The target is the C1q domain of hibernation-associated plasma protein HP-27 from the Siberian chipmunk, Tamias sibiricus. The site lies mostly on beta strands, where hydrophobic side chains mingle with polar ones.

Target sequence: HSKGTSAFAVKANELPPAPSQPVIFKEALHDAQGHFDLATGVFTCPVPGLYQFGFHIEAVQRAVKVSLMRNGTQVMEREAEAQDGYEHISGTAILQLGMEDRVWLENKLSQTDLERGTVQAVFSGFLIHEN

The starting design is a minibinder of 73 residues: MSFKEKFEEKIKNIEFSDDFEENQRALARAFKDALKESGIEVNDPSDEGIPNPASMFKSEKEFLKFLEKVSKE

Predicted complex (target, then binder):
């Protein structure tokens, strides 16, 4: 029996237009236990333990600024200005979570239509060690 | 021995502190070492920005294969 298992990997090809909003991921690459809510962009911890989270964003002709959030507190932030037309940013963190702790990737910049640029974001998390 | 068991053994030797960044470095090191001992090729830490959600893997495909494996453990 695989008890205390949790893993997800999700993909988005757009960011919310308003700043300080969770990124909404419409494609699940892996979501075996359903602990990631595609409608809200939020992972809710089902089992206390150590989790690995990671994200990668590719942006063409648009600035991006995102933060990895835990319960409303910023864990880390990454920014790219995309002035040369193509940028990518990434981050990883290993976090101790309690039951019902929430983790999400949050957009920090207003998204303008100035260049009609594109974005692709991948966000993942999985339980490494439960406690 | 599974990846999870390898990682559990390594974190038992970590003395955590109130320094978040030092704790993250120690955990990342343990995670990387457990991957190496499991026969998984690990990216150079200086290659941050490689397009996969956990930057330690060679590709998104390798990462997803790893997720399938550990989900069965």

Three binder helices meet the site. Phe7 in helix 1 rests on target Ile128, Leu27 in helix 2 on target Ile94, and Phe66 and Leu67 in helix 3 on target Phe126. All structures and outcomes described here come from computational prediction, and none from experiment. Each trial edits the working design, the best version so far, and is compared with it.

## Trial 1: Asn52 to His

Binder Asn52, a loop residue that only grazes target His56, becomes histidine. The edit is predicted to be harmless but brings no gain, so Asn52 stays. The histidine cannot be placed reliably, leaving no contacts to interpret.

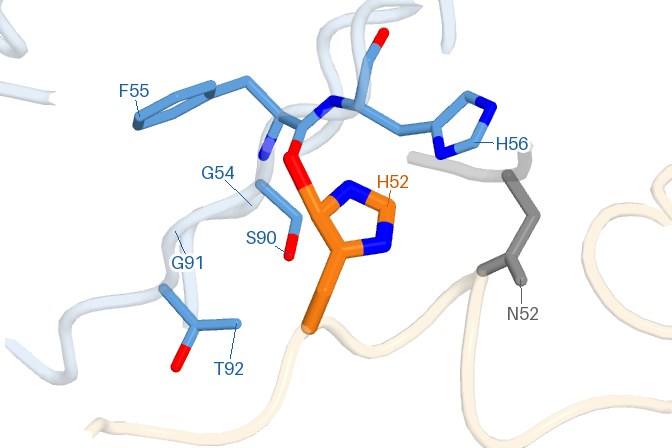
Asn52 (gray) to His (orange) near target Phe55, His56 and Ser90 (blue), with the old binder laid onto the new pose. These views use one predicted model apiece and draw its polar contacts as dashes; the text counts only contacts that most of the models share.

## Trial 2: Phe20 to Glu

In helix 2, binder Phe20 lies against target Val75 and Leu95. With glutamate in its place, predicted affinity is far higher, and this becomes the working design.

Glu20 itself only brushes target Met76, but the binder shifts. Its Lys4 now hydrogen-bonds to the backbone of target Leu127 and touches target Ile128, and its Phe7 reaches target Gln52. Binder Gln24 gives up a hydrogen bond to the backbone of target Ile94. The bulky ring may have held the binder in a poorer position, so a reasonable-looking contact can still be worth losing.

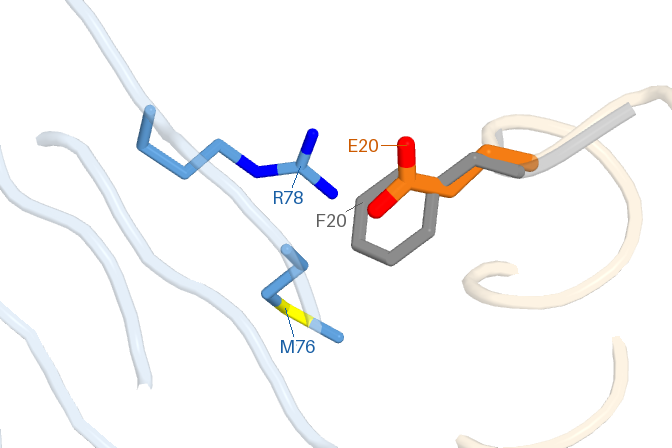
Phe20 to Glu near target Met76 and Arg78, with the old binder laid onto the new pose.

## Trial 3: Gln24 to Glu

Binder Gln24, in helix 2, touches target Met76 and Thr92 and hydrogen-bonds to the latter's backbone. Changing it to glutamate is predicted to be harmful, and the edit is dropped.

Glu24 forms a salt bridge with target Arg78 but loses the glutamine's contacts, and binder Leu27 also leaves target Thr92. The charge pair apparently does not repay the lost hold on that strand.

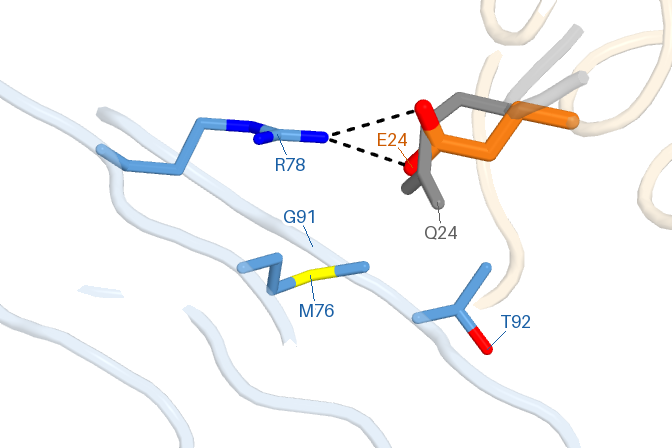
Gln24 to Glu beside target Met76, Arg78 and Thr92.

## Trial 4: Lys4 to Leu

Leucine replaces binder Lys4, the helix 1 residue that bonds to the backbone of target Leu127 and lies along target Ile128. Predicted affinity is lower, so lysine remains.

Leu4 touches target Phe126 instead, while binder Phe3 loses contact with that ring. A leucine side chain cannot donate a hydrogen bond, which probably accounts for part of the cost.

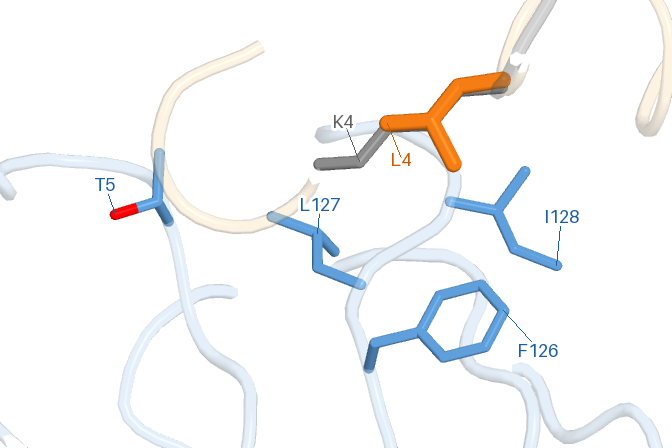
Lys4 to Leu near target Phe126, Leu127 and Ile128.

## Trial 5: Phe66 to Leu

Binder Phe66, which sets its ring against target Phe126 from helix 3, becomes leucine. This is predicted to be very harmful and is not kept.

Leu66 still reaches target Phe126, but the binder moves: its Phe3 leaves that ring, and its Lys4 loses target Leu127 and Ile128. The broad aromatic side chain may seat the binder in a way that a smaller, branched one cannot.

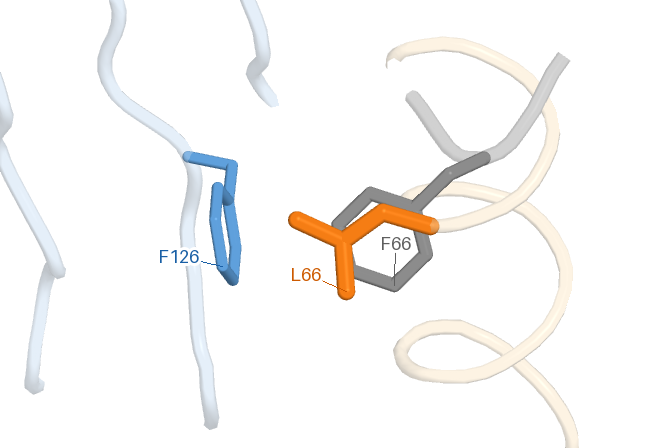
Phe66 to Leu against target Phe126.

## Trial 6: Leu64 to Val

Also in helix 3, binder Leu64 touches target Leu29. Shortening it to valine gives higher predicted affinity, and Val64 joins the working design.

Valine keeps the same partner. Binder Glu68 gains contact with target His30, although binder Glu60 comes near the like charge of target Glu27. A smaller side chain may let the helix settle better, but the contacts do not establish this.

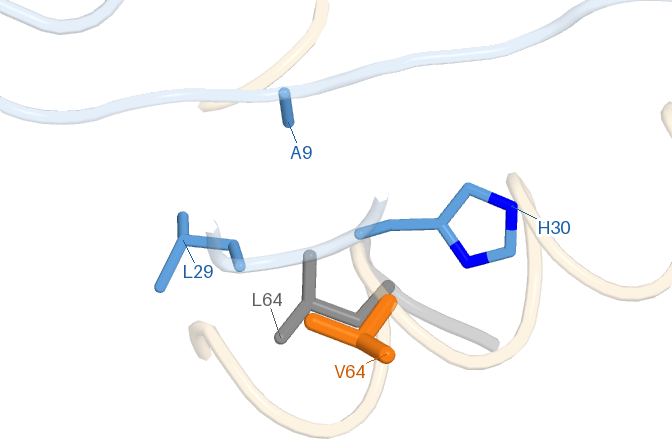
Leu64 to Val near target Ala9, Leu29 and His30.

## Trial 7: Gln24 to Glu, with Val64 present

Binder Gln24, still hydrogen-bonded to the backbone of target Thr92, again becomes glutamate. Predicted affinity is about unchanged, and glutamine stays.

This time Glu24 keeps the backbone bond, touches target Gly91 and Thr92, and pairs with target Arg78. Meanwhile, binder Glu20 loses the salt bridge it makes to that arginine in the working design. Trading one charge pair for another while holding the strand may explain why the earlier penalty disappears.

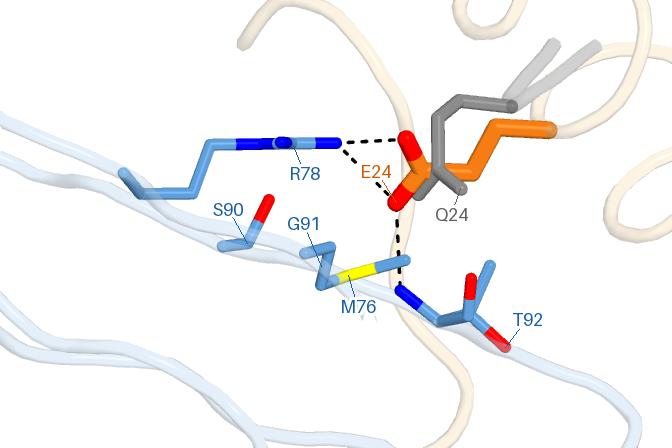
Gln24 to Glu among target Arg78, Gly91 and Thr92.

## Trial 8: Glu8 to Leu

Binder Glu8, in helix 1, touches target Ile128 and His129 and hydrogen-bonds to the histidine. Leucine here is predicted to be helpful and is carried forward.

Leu8 keeps both neighbors without the hydrogen bond. A nonpolar side chain probably suits the surface around target Ile128 better than a carboxylate, which is costly to shield from water. The binder's loop may contribute too, as its Ile50, Asn52 and Pro53 gain contacts with target Ser90, Phe55 and Gly54, respectively.

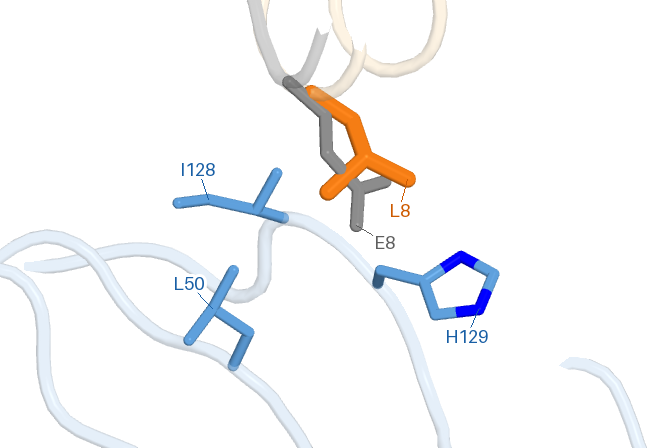
Glu8 to Leu beside target Leu50, Ile128 and His129.

## Trial 9: Phe31 to Gln

Glutamine replaces binder Phe31, which reaches target Phe126 from helix 2. The edit is predicted to be harmless, with no advantage, and is left out.

Gln31 exchanges the ring contact for a hydrogen bond to target Gln52, and the binder's loop contacts rearrange. Gains and losses seem to cancel, suggesting that this position does not require an aromatic ring.

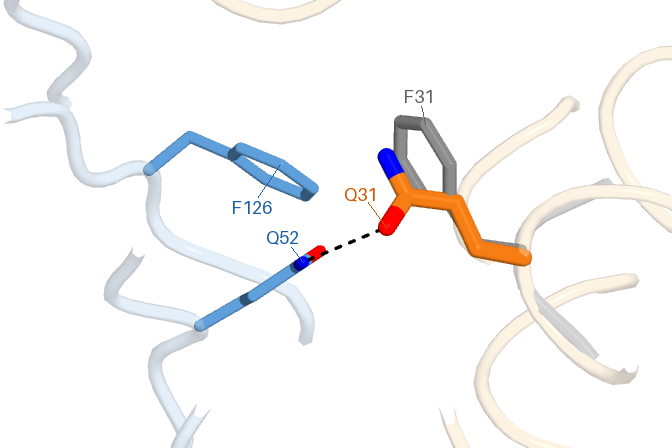
Phe31 to Gln near target Gln52 and Phe126.

## Trial 10: Gln24 to His, Glu68 to Asn, Lys72 to Gln

Binder Gln24, which holds target Thr92, becomes histidine. In helix 3, binder Glu68, which touches target His30, becomes asparagine, and binder Lys72, with no consistent partner, becomes glutamine. Together they give lower predicted affinity, and none is kept.

Binder His24 leaves target Thr92, touching target Met76 and hydrogen-bonding to target Arg78. Binder Asn68 bonds to target His30, and binder Gln72 makes a backbone hydrogen bond with target His1. Losing the bond to target Thr92 would fit trial 3, but no single edit can be blamed.

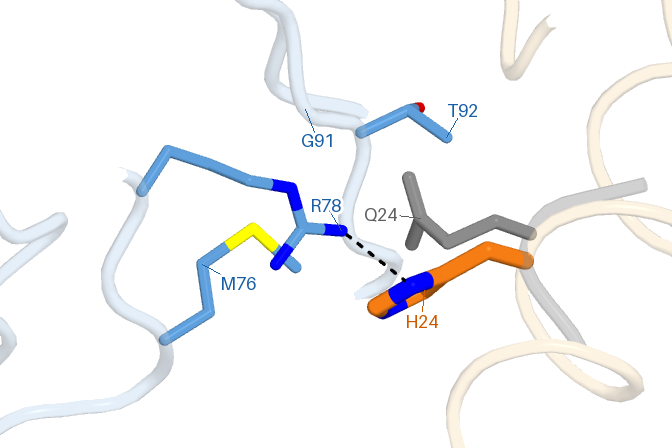
Gln24 to His near target Met76, Arg78 and Thr92.

## Trial 11: Leu67 to His

Binder Leu67, in helix 3, sits against target Ala9 and His30. Histidine in its place is predicted to be harmful, so leucine stays.

His67 keeps both partners and adds target Ser124, while binder Ile50 loses its backbone hydrogen bond with target Ser90. A polar ring may be poorly suited to lying against an alanine, even though it reaches more of the target.

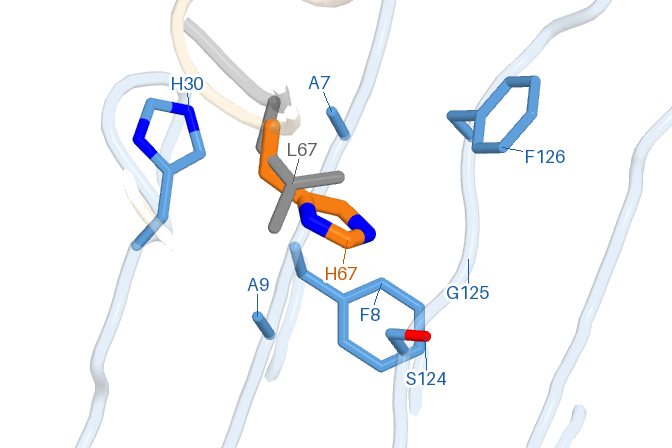
Leu67 to His among target Ala9, His30 and Ser124.

## Trial 12: Phe7 to Met

From helix 1, binder Phe7 touches target Gln52, Ile94, Phe126 and Ile128. Swapping it for methionine leaves predicted affinity much the same, and the working design is unaltered.

Met7 only skims target Gln52 and Ile128. New hydrogen bonds elsewhere, from binder Gln24 to target Arg78 and between the backbones of binder Pro51 and target Gly91, may offset the thinner packing.

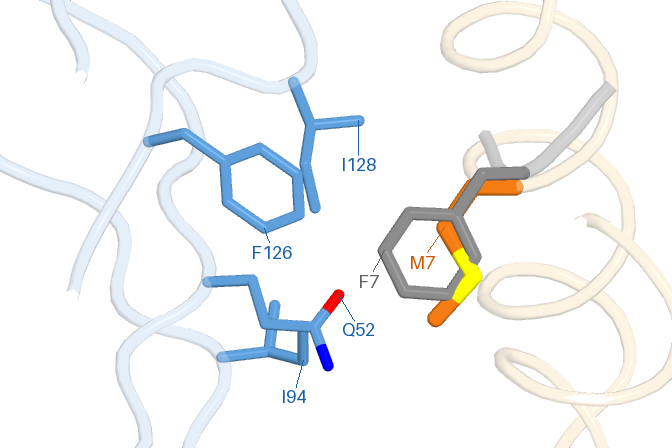
Phe7 to Met near target Gln52, Ile94, Phe126 and Ile128.

## Trial 13: Leu27 to Ile, Phe31 to Met, Ser71 to Glu

In helix 2, binder Leu27, on target Ile94, becomes isoleucine, and binder Phe31, on target Phe126, becomes methionine. In helix 3, binder Ser71, which has a backbone hydrogen bond with target Thr5, becomes glutamate. Predicted affinity is slightly higher, and all three enter the working design.

Each retains its old contact. Binder Ile27 adds target Thr92, while binder Glu71 lies against target Thr5, Ala7, His30 and Gln33 and hydrogen-bonds to the histidine. The glutamate's longer reach plausibly helps, but its share cannot be separated from the others'.

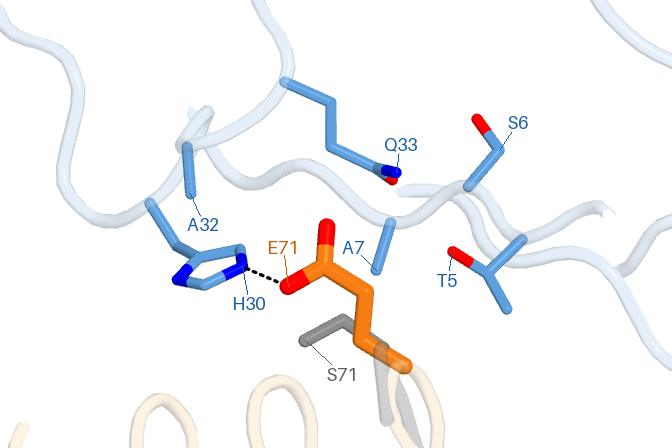
Ser71 to Glu among target Thr5, Ala7, His30 and Gln33.

## Trial 14: Val64 to Leu

Binder Val64, resting on target Leu29, returns to leucine. The reversal is predicted to be harmful, so valine remains.

Leu64 touches the same residue, but binder Glu60 and Glu71 lose their packing against target Lys11 and His30, respectively. Together with trial 6, this suggests that the longer side chain hinders the fit of helix 3.

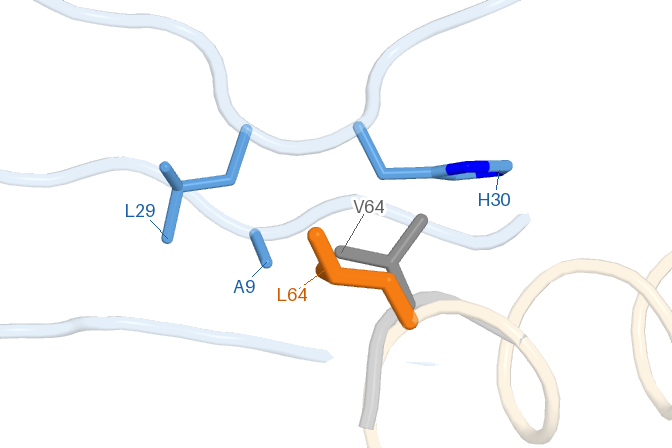
Val64 to Leu near target Ala9, Leu29 and His30.

## What the target wants

The best design overall comes from trial 13: MSFKEKFLEKIKNIEFSDDEEENQRAIARAMKDALKESGIEVNDPSDEGIPNPASMFKSEKEFVKFLEKVEKE

It carries Glu8 to Leu, Phe20 to Glu, Leu27 to Ile, Phe31 to Met, Leu64 to Val and Ser71 to Glu. Its predicted affinity is far higher than the starting design's, and its interface is modelled with confidence.

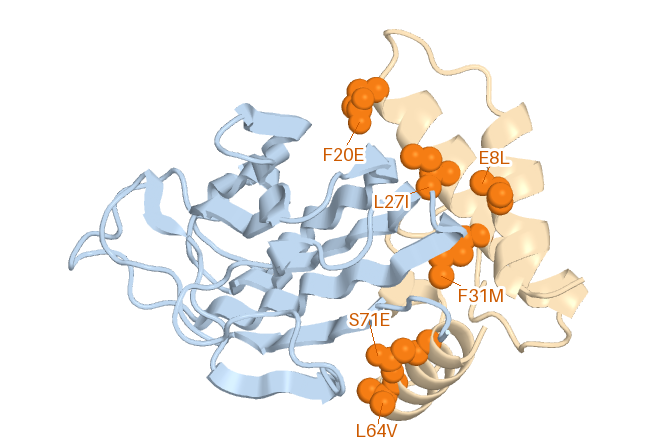
The final complex, with the target pale blue, the binder pale orange and side chains that differ from the start as orange spheres.

The predictions favor nonpolar cover over target Phe126, Ile128 and Ile94, supplied by binder Phe3, Phe7, Leu8, Ile11, Ile27, Met31, Phe66 and Val70. The ring at binder position 66 appears especially important, whereas position 7 tolerates methionine and position 31 glutamine. Along helix 3, they favor a compact valine at 64 against target Leu29 and a nonpolar leucine at 67 against target Ala9.

Around this core, the favored polar contacts are hydrogen bonds from binder Lys4 and Gln24 to the target backbone. The best design also pairs binder Glu60 with target Lys11 and binder Glu71 with target His30, though neither was tested alone.

In the binder, the predictions argue against phenylalanine at 20, glutamate at 8, leucine at 4, 64 or 66, histidine at 67, and edits at 24 that give up the backbone bond to target Thr92.